# Shaping a minibinder against Cmr5

The target is the CRISPR type III-B/RAMP module-associated protein Cmr5 from Thermoprotei.

Target sequence: MSEKFLSVKEILHEIDKLLDKEATIITRALSEIDDPLYRATLTDILSCIYTNKSQLAGLKAVYLMGAPKPSKEDKERYTKALAQSVKYFREATRLLKKLAEIEGEPRIKRYIDIMVDLWSHSVKVGRKAARKR

Starting binder: SLSKILKYIKSNPKYSKIYKKLISSKSKKEILKVVLKYSNKLFKEAIEMIEKGEFTNEEAEETLEDYEIVLALLEEILN

Here is the predicted structure of the unmutated complex.
């Protein structure tokens, strides 16, 4: 274990920064591009970024509750992180549903359903971990 | 430029799968979808390693480097 270079906190921070850079690039492109097909593809990409940000927020919540004796403030930060995870996931699914309606792609709708299921499982795991601690 | 990034990707065997998908793409839209799938794969693999609690220096550096390729591709495709 002497070979670990970055703490989990540092890794989560670096990934969050990369997701923000991705979102910035896509958001800028959406402000400049009028082609409906490119806009649909960019919207799809942005929804995936929000999905990943949602999962990252959930993982931050789990890590916050990994401390040996979480305080009342730690539990409040855990609840806020889960709420942020839900907010990001709702944005992601809203964008994907809009895209599916416009393009009529059943595969995208099926993907949304799968991601909702995965998010639900992640919340259950996080709550179980918080009670264990 | 996109051709410069593609040359770098072509020269490195760890990128061979994404390189093949990039050069077989017929449009910017297809290229963007390839980059998206790759970005998601990187994210999920990183999260899995973090959850296991064994994320070595080499693995962390490799992950961040691969993400920078994603960012560079997006900048060139969308500019």

Every structure here is a computed model, and every binding outcome is a prediction rather than a measurement.

## Contacts along helices 3 and 4

Q: With binder substitutions K28I, F43E and N57S, is predicted binding better, worse or the same?

A: Far worse, with no reliable complex. Originally, helix 3's K28 meets target Y38, helix 4's N57 meets target F5, and helix 3's F43 lies among target I15, L19, N52, Q55 and L56. A charge in that largely nonpolar site may be costly, though no substitution is isolated.

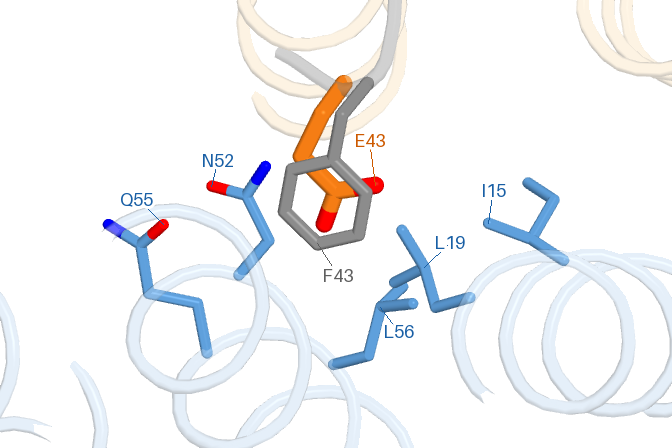
F43E beside target I15, L19, N52, Q55 and L56, with the old side chain gray, the new one orange and target residues blue. These views use one predicted model apiece and draw its polar contacts as dashes; the discussion ignores those that don't recur across predictions.

Q: What does L71W do to predicted binding?

A: It weakens it greatly, and no convincing pose emerges. The parent's L71, on helix 4, rests against target K21 and E22, where tryptophan is probably too bulky.

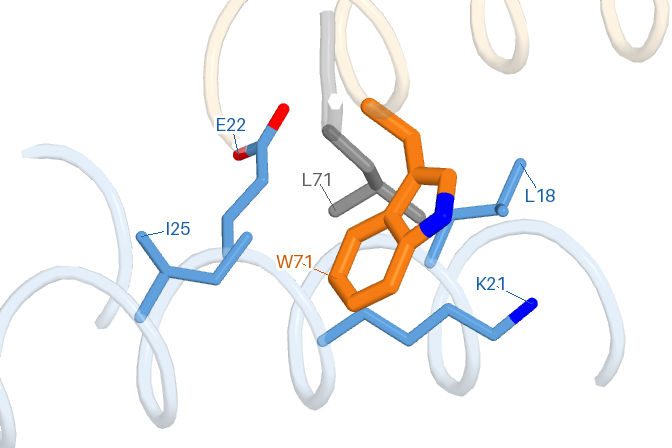
L71W with target L18, K21, E22 and I25.

Q: Is modelled binding preserved with K37Q?

A: Yes, essentially. Neither side chain at this helix 3 position keeps steady contact with the target. The parent stays.

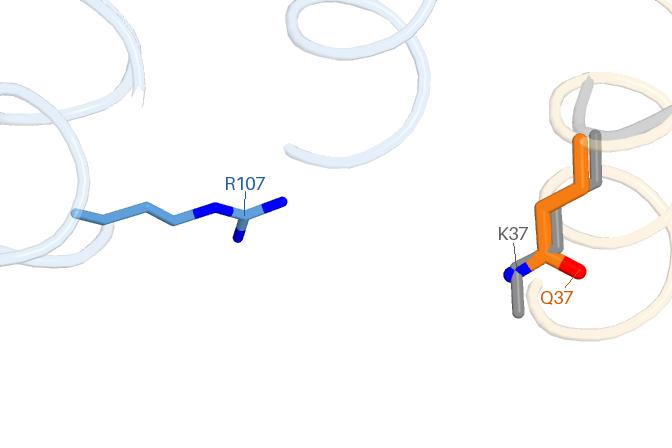
K37Q with target R107.

Q: Could L74I tighten the predicted hold?

A: No, it loosens. This helix 4 residue shifts from target I25 to E22, and contacts with target Y38, L19 and L59 are lost elsewhere. Branching nearer the backbone may disturb how the helices sit.

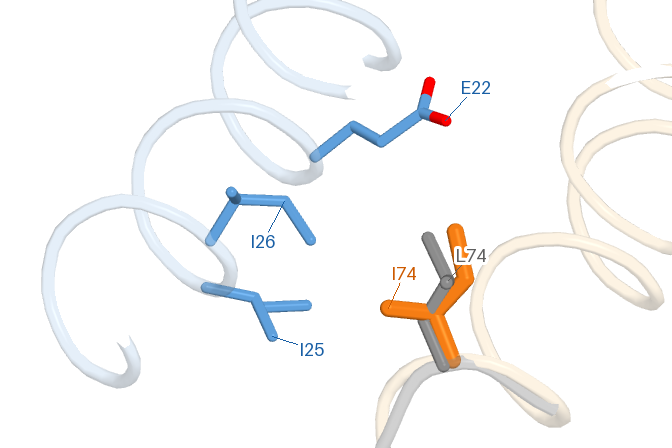
L74I with target E22, I25 and I26.

Q: Is K44L worth pursuing?

A: No, it is predicted to bind worse. Neither residue at this helix 3 position steadily touches the target. Binder E51 leaves target L59, but it also does so with the harmless K37Q, so the contacts do not explain the decline.

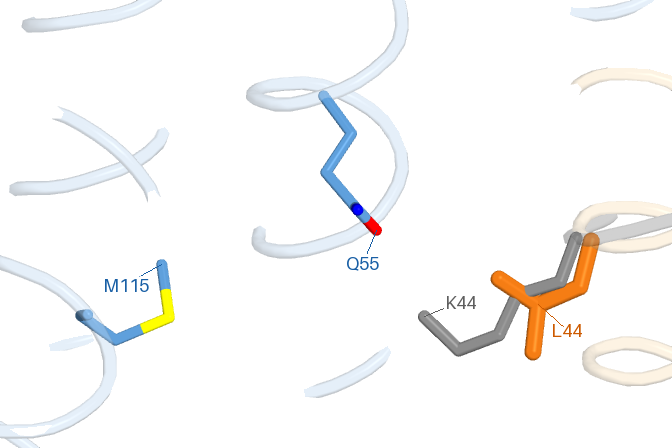
K44L with target Q55 and M115.

Q: How does L32D compare with the parent in predicted binding?

A: Far worse, with no dependable pose. On helix 3, L32 packs against target T41 and I45. Aspartate probably loses that nonpolar fit while pushing a charge away from water.

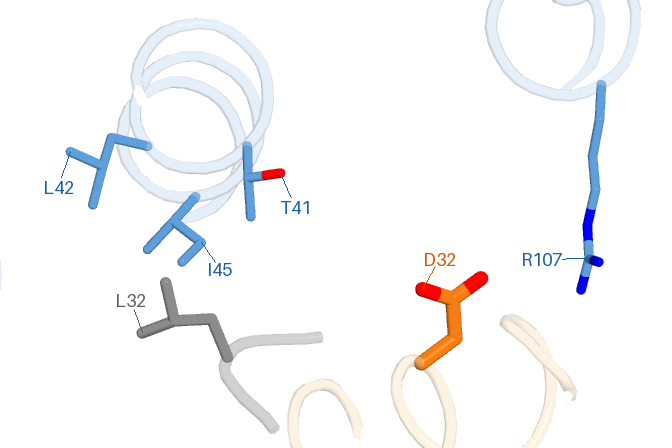
L32D laid onto the parent's pose, with target T41, L42, I45 and R107.

Q: What consequence do A46D and L71V have for modelled binding?

A: It strengthens, and this design becomes the parent. On helix 3, D46 packs against target I15, which alanine only grazed. Binder V71 keeps target K21, while its neighbor V70 picks up E22. Given the tryptophan result, a compact residue may suit position 71, though either substitution could supply the gain.

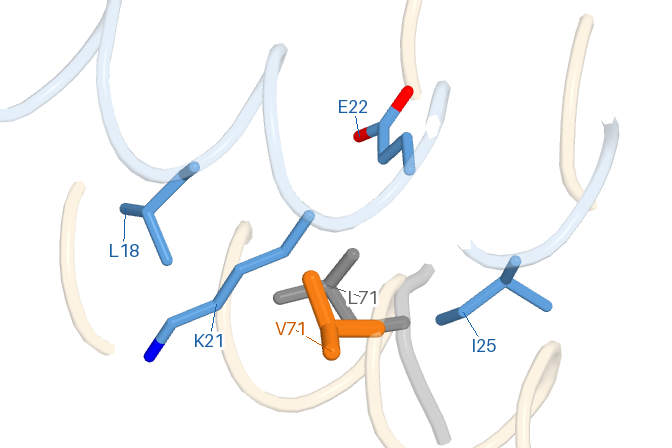
L71V with target L18, K21, E22 and I25.

## The middle of helix 3 and positions on helix 4

Q: Does predicted binding survive L36Q?

A: Yes, and it improves, so Q36 joins the parent. Both side chains pack against target I45, leaving the gain unexplained by contacts. Glutamine may simply suit a site bordered by target D44.

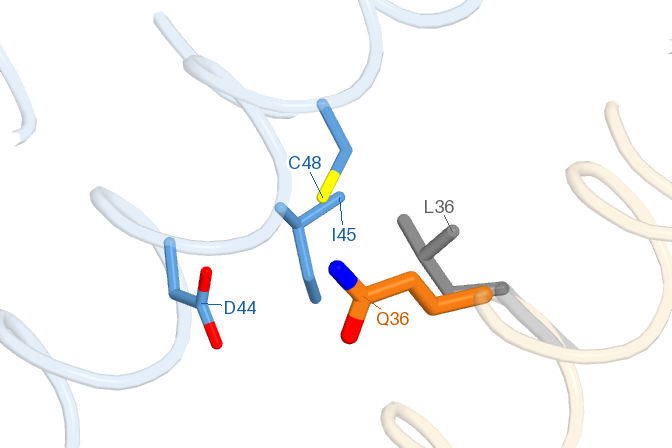
L36Q with target D44, I45 and C48.

Q: Could F43M, I47Y and E68I give a tighter modelled hold?

A: No, a much looser one. Binder M43 keeps target N52 and Q55 but loses L19 and L56, and I68 barely reaches target L18, where glutamate packed. Binder Y47 goes beyond isoleucine's contact with target L59, reaching V125 and A129 and hydrogen bonding to the backbone of Q55 and L59. These additions evidently do not rescue the combination.

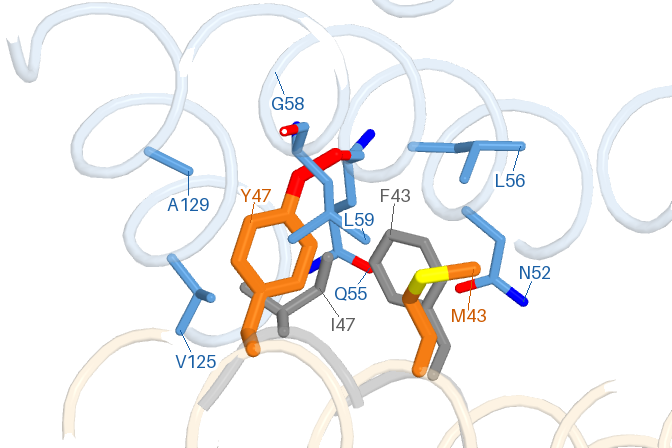
F43M and I47Y, with the old binder laid onto the new pose, near target N52, Q55, L56, L59, V125 and A129.

Q: Is a design with N40D, I47F and I50V promising?

A: No, predicted binding is far worse, and the pose is uncertain. In the parent's helix 3, N40 hydrogen bonds to target N52, I47 touches target L59, and I50 meets target L59 and Y63. Added charge or altered packing could each be responsible.

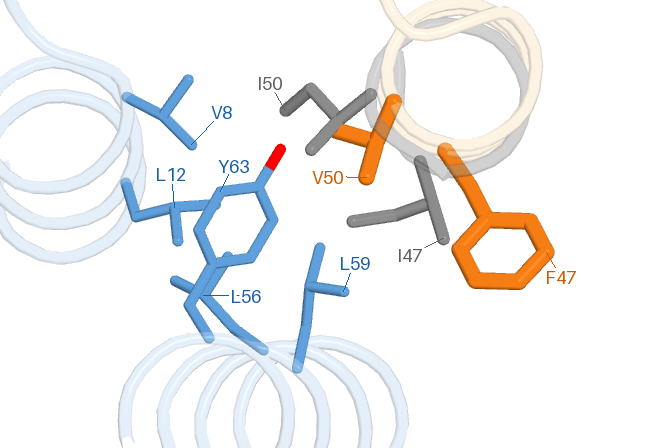
I50V and I47F laid onto the parent's pose, with target V8, L12, L56, L59 and Y63.

Q: Do Q36E, E75M and L78K leave predicted binding better, worse or the same?

A: Far worse, without a trustworthy pose. The parent's Q36 meets target I45, E75 meets target I25, and L78, ending helix 4, lies against target I25, A29 and L42. Lysine in that nonpolar patch is suspect, as is glutamate near target D44.

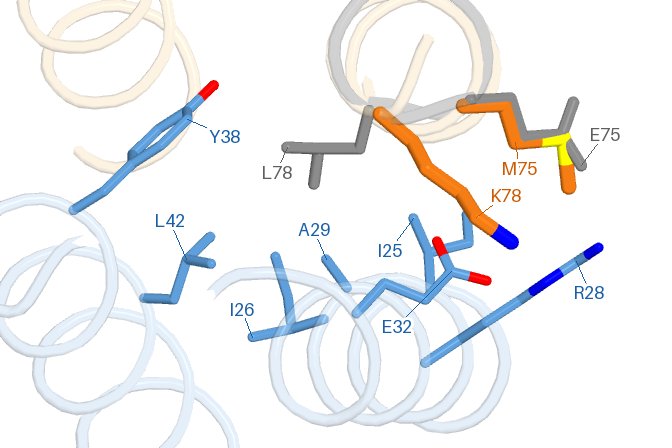
L78K and E75M laid onto the parent's pose, with target I25, I26, R28, A29, Y38 and L42.

Q: What effect does S39Q have on computed binding?

A: Hardly any, so the parent stays. Serine's hydrogen bond to target E22 gives way to glancing contacts with L19, E22 and N52. Binder N40 loses its bond to target N52 while Q36 gains one to target D44, perhaps an even trade.

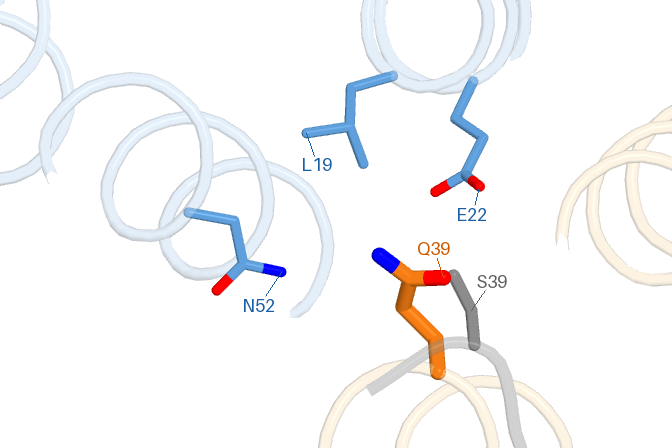
S39Q with target L19, E22 and N52.

## Helix ends and the central interface

Q: Is predicted binding preserved with K29I, S39Q and E61R?

A: Preserved and improved, and all three are carried forward. Early in helix 3, I29 adds target L37 to lysine's contact with Y38, and binder L32 gains target L42. Q39 behaves as before, while R61 on helix 4 loses glutamate's faint contact with target K4. Since S39Q alone is neutral, better nonpolar packing around I29 is a plausible cause, though it is not isolated.

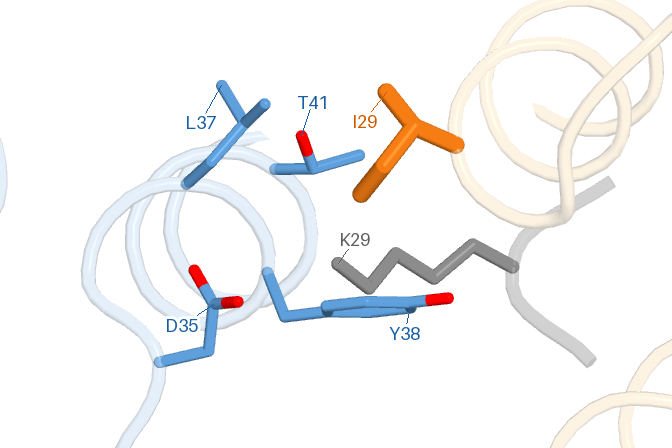
K29I with target D35, L37, Y38 and T41.

Q: Could D46A and L78W tighten the predicted grip?

A: No, it stays similar, and neither is kept. Binder W78 retains target A29 and L42 and exchanges I25 for I33 and Y38, while A46 retreats from target I15. There seems to be room for a ring at position 78, although opposing effects could cancel.

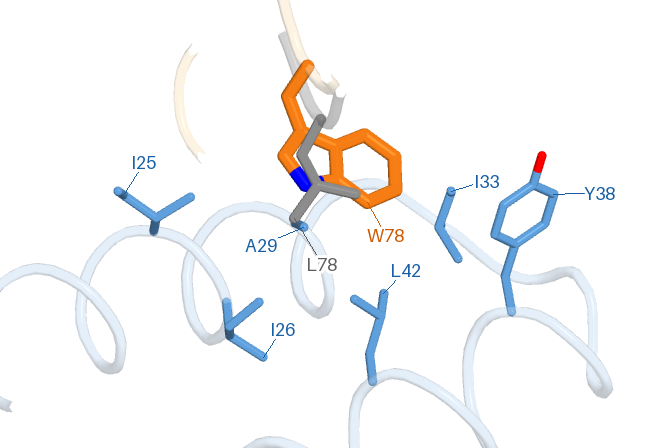
L78W with target I25, I26, A29, I33, Y38 and L42.

Q: Are F43H, F55M and L78F worth adopting?

A: Not for predicted binding, which barely changes. Binder H43 keeps packing against target N52 and L56 and adds hydrogen bonds to N52 and Q55, so a polar ring appears tolerable. The loop's M55 still meets target I11, and binder F78 keeps leucine's partners.

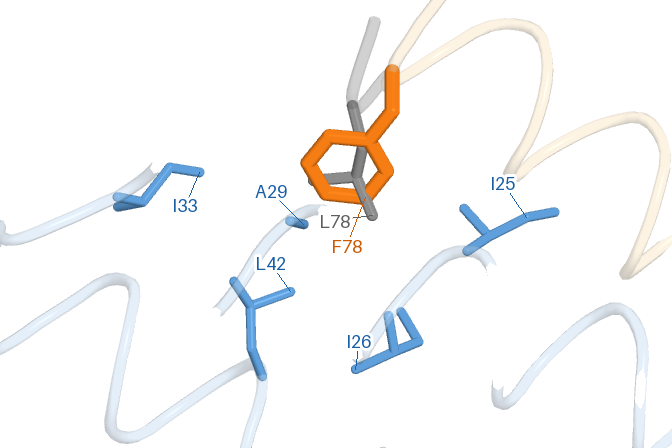
L78F with target I25, I26, A29, I33 and L42.

Q: Is Y67F expected to bind better, worse or the same?

A: Worse. Both rings pack from helix 4 against target I15 and L18, but binder L32, D46 and L64 lose contacts as others form. Similar losses are harmless in the previous design, so the contacts leave the hydroxyl's value unexplained.

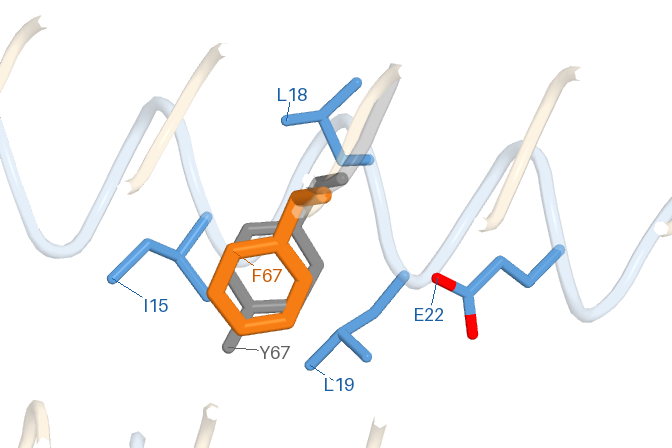
Y67F with target I15, L18, L19 and E22.

Q: What do L32T and E75Q do to modelled binding?

A: They weaken it. Binder T32 gains a hydrogen bond to target Y38 but gives up L42 and I45, while Q75 still meets target I25. Together with L32D, this suggests that position 32 needs leucine's nonpolar reach, though E75Q may contribute.

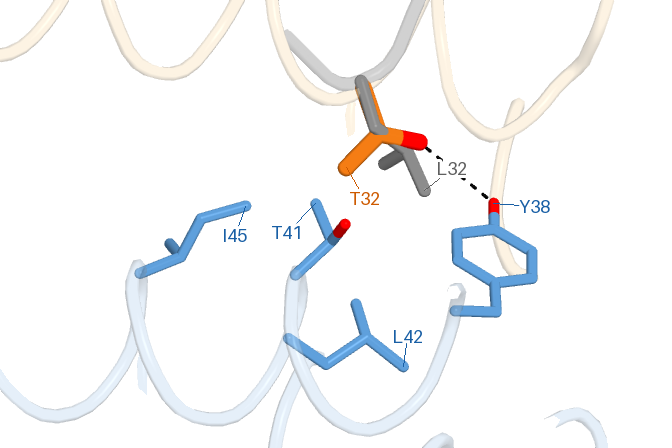
L32T with target Y38, T41, L42 and I45.

Q: Does predicted binding hold up with K33V and N79V?

A: Yes, about equally, so the parent stays. Binder position 33 only brushes target T41 either way. The terminal V79 loses asparagine's hydrogen bond to target R28, which therefore seems dispensable.

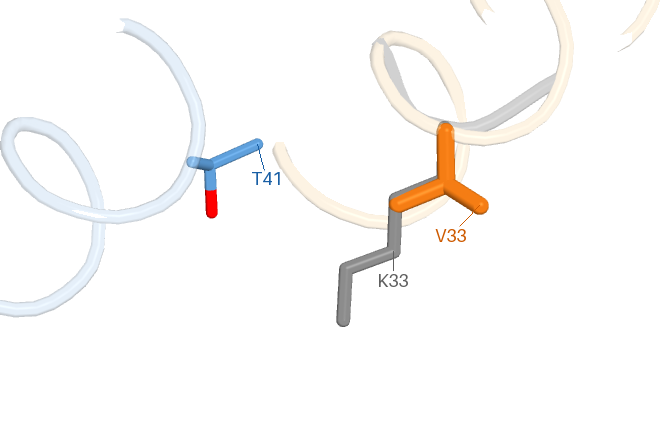
K33V with target T41.

Q: Could K28F and F43L strengthen the computed hold?

A: No, it weakens. Binder F28 still meets target Y38, and L43 still meets target N52, Q55 and L56. Leucine may fill the site less well than a ring, but neither the contacts nor this paired test settles the cause.

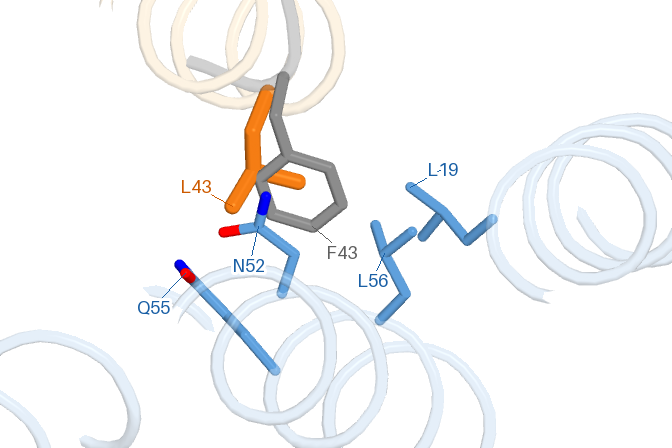
F43L with target L19, N52, Q55 and L56.

## The resulting interface

The best design carries K29I, L36Q, S39Q, A46D, E61R and L71V. It has a confidently modelled interface and is predicted to bind far better than the start.

Final binder: SLSKILKYIKSNPKYSKIYKKLISSKSKIEILKVVQKYQNKLFKEDIEMIEKGEFTNEEARETLEDYEIVVALLEEILN

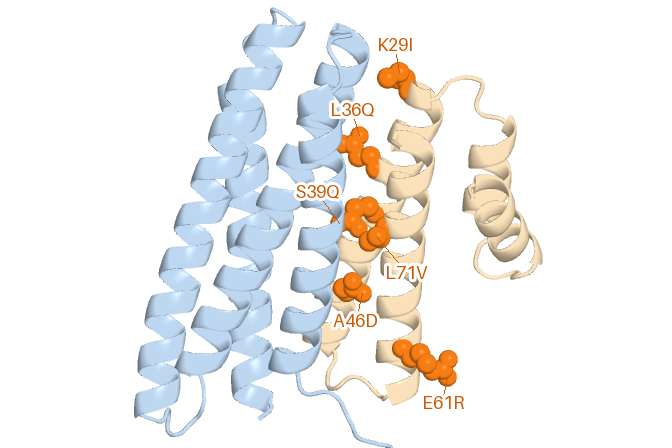
The final complex, with the target pale blue, the binder pale orange and side chains that differ from the start as orange spheres.

Against Cmr5, the predictions favor nonpolar packing from binder helices 3 and 4. They favor leucine at 32 against target Y38, T41, L42 and I45, probably helped by isoleucine at 29. Glutamine suits 36, where it can pack on target I45 and hydrogen bond to D44. Beside target N52, Q55 and L56, binder position 43 appears to prefer a ring, and isoleucines at 47 and 50 are best retained near target L59 and V125.

On helix 4, the predictions favor tyrosine at 67 against target I15 and L18, a compact residue at 71, leucine at 74, and leucine or an aromatic residue at 78 against target A29 and L42. They argue against aspartate at 32, tryptophan at 71 and leucine at 44 and, less certainly because other substitutions accompany them, against charges at 36, 43 and 78.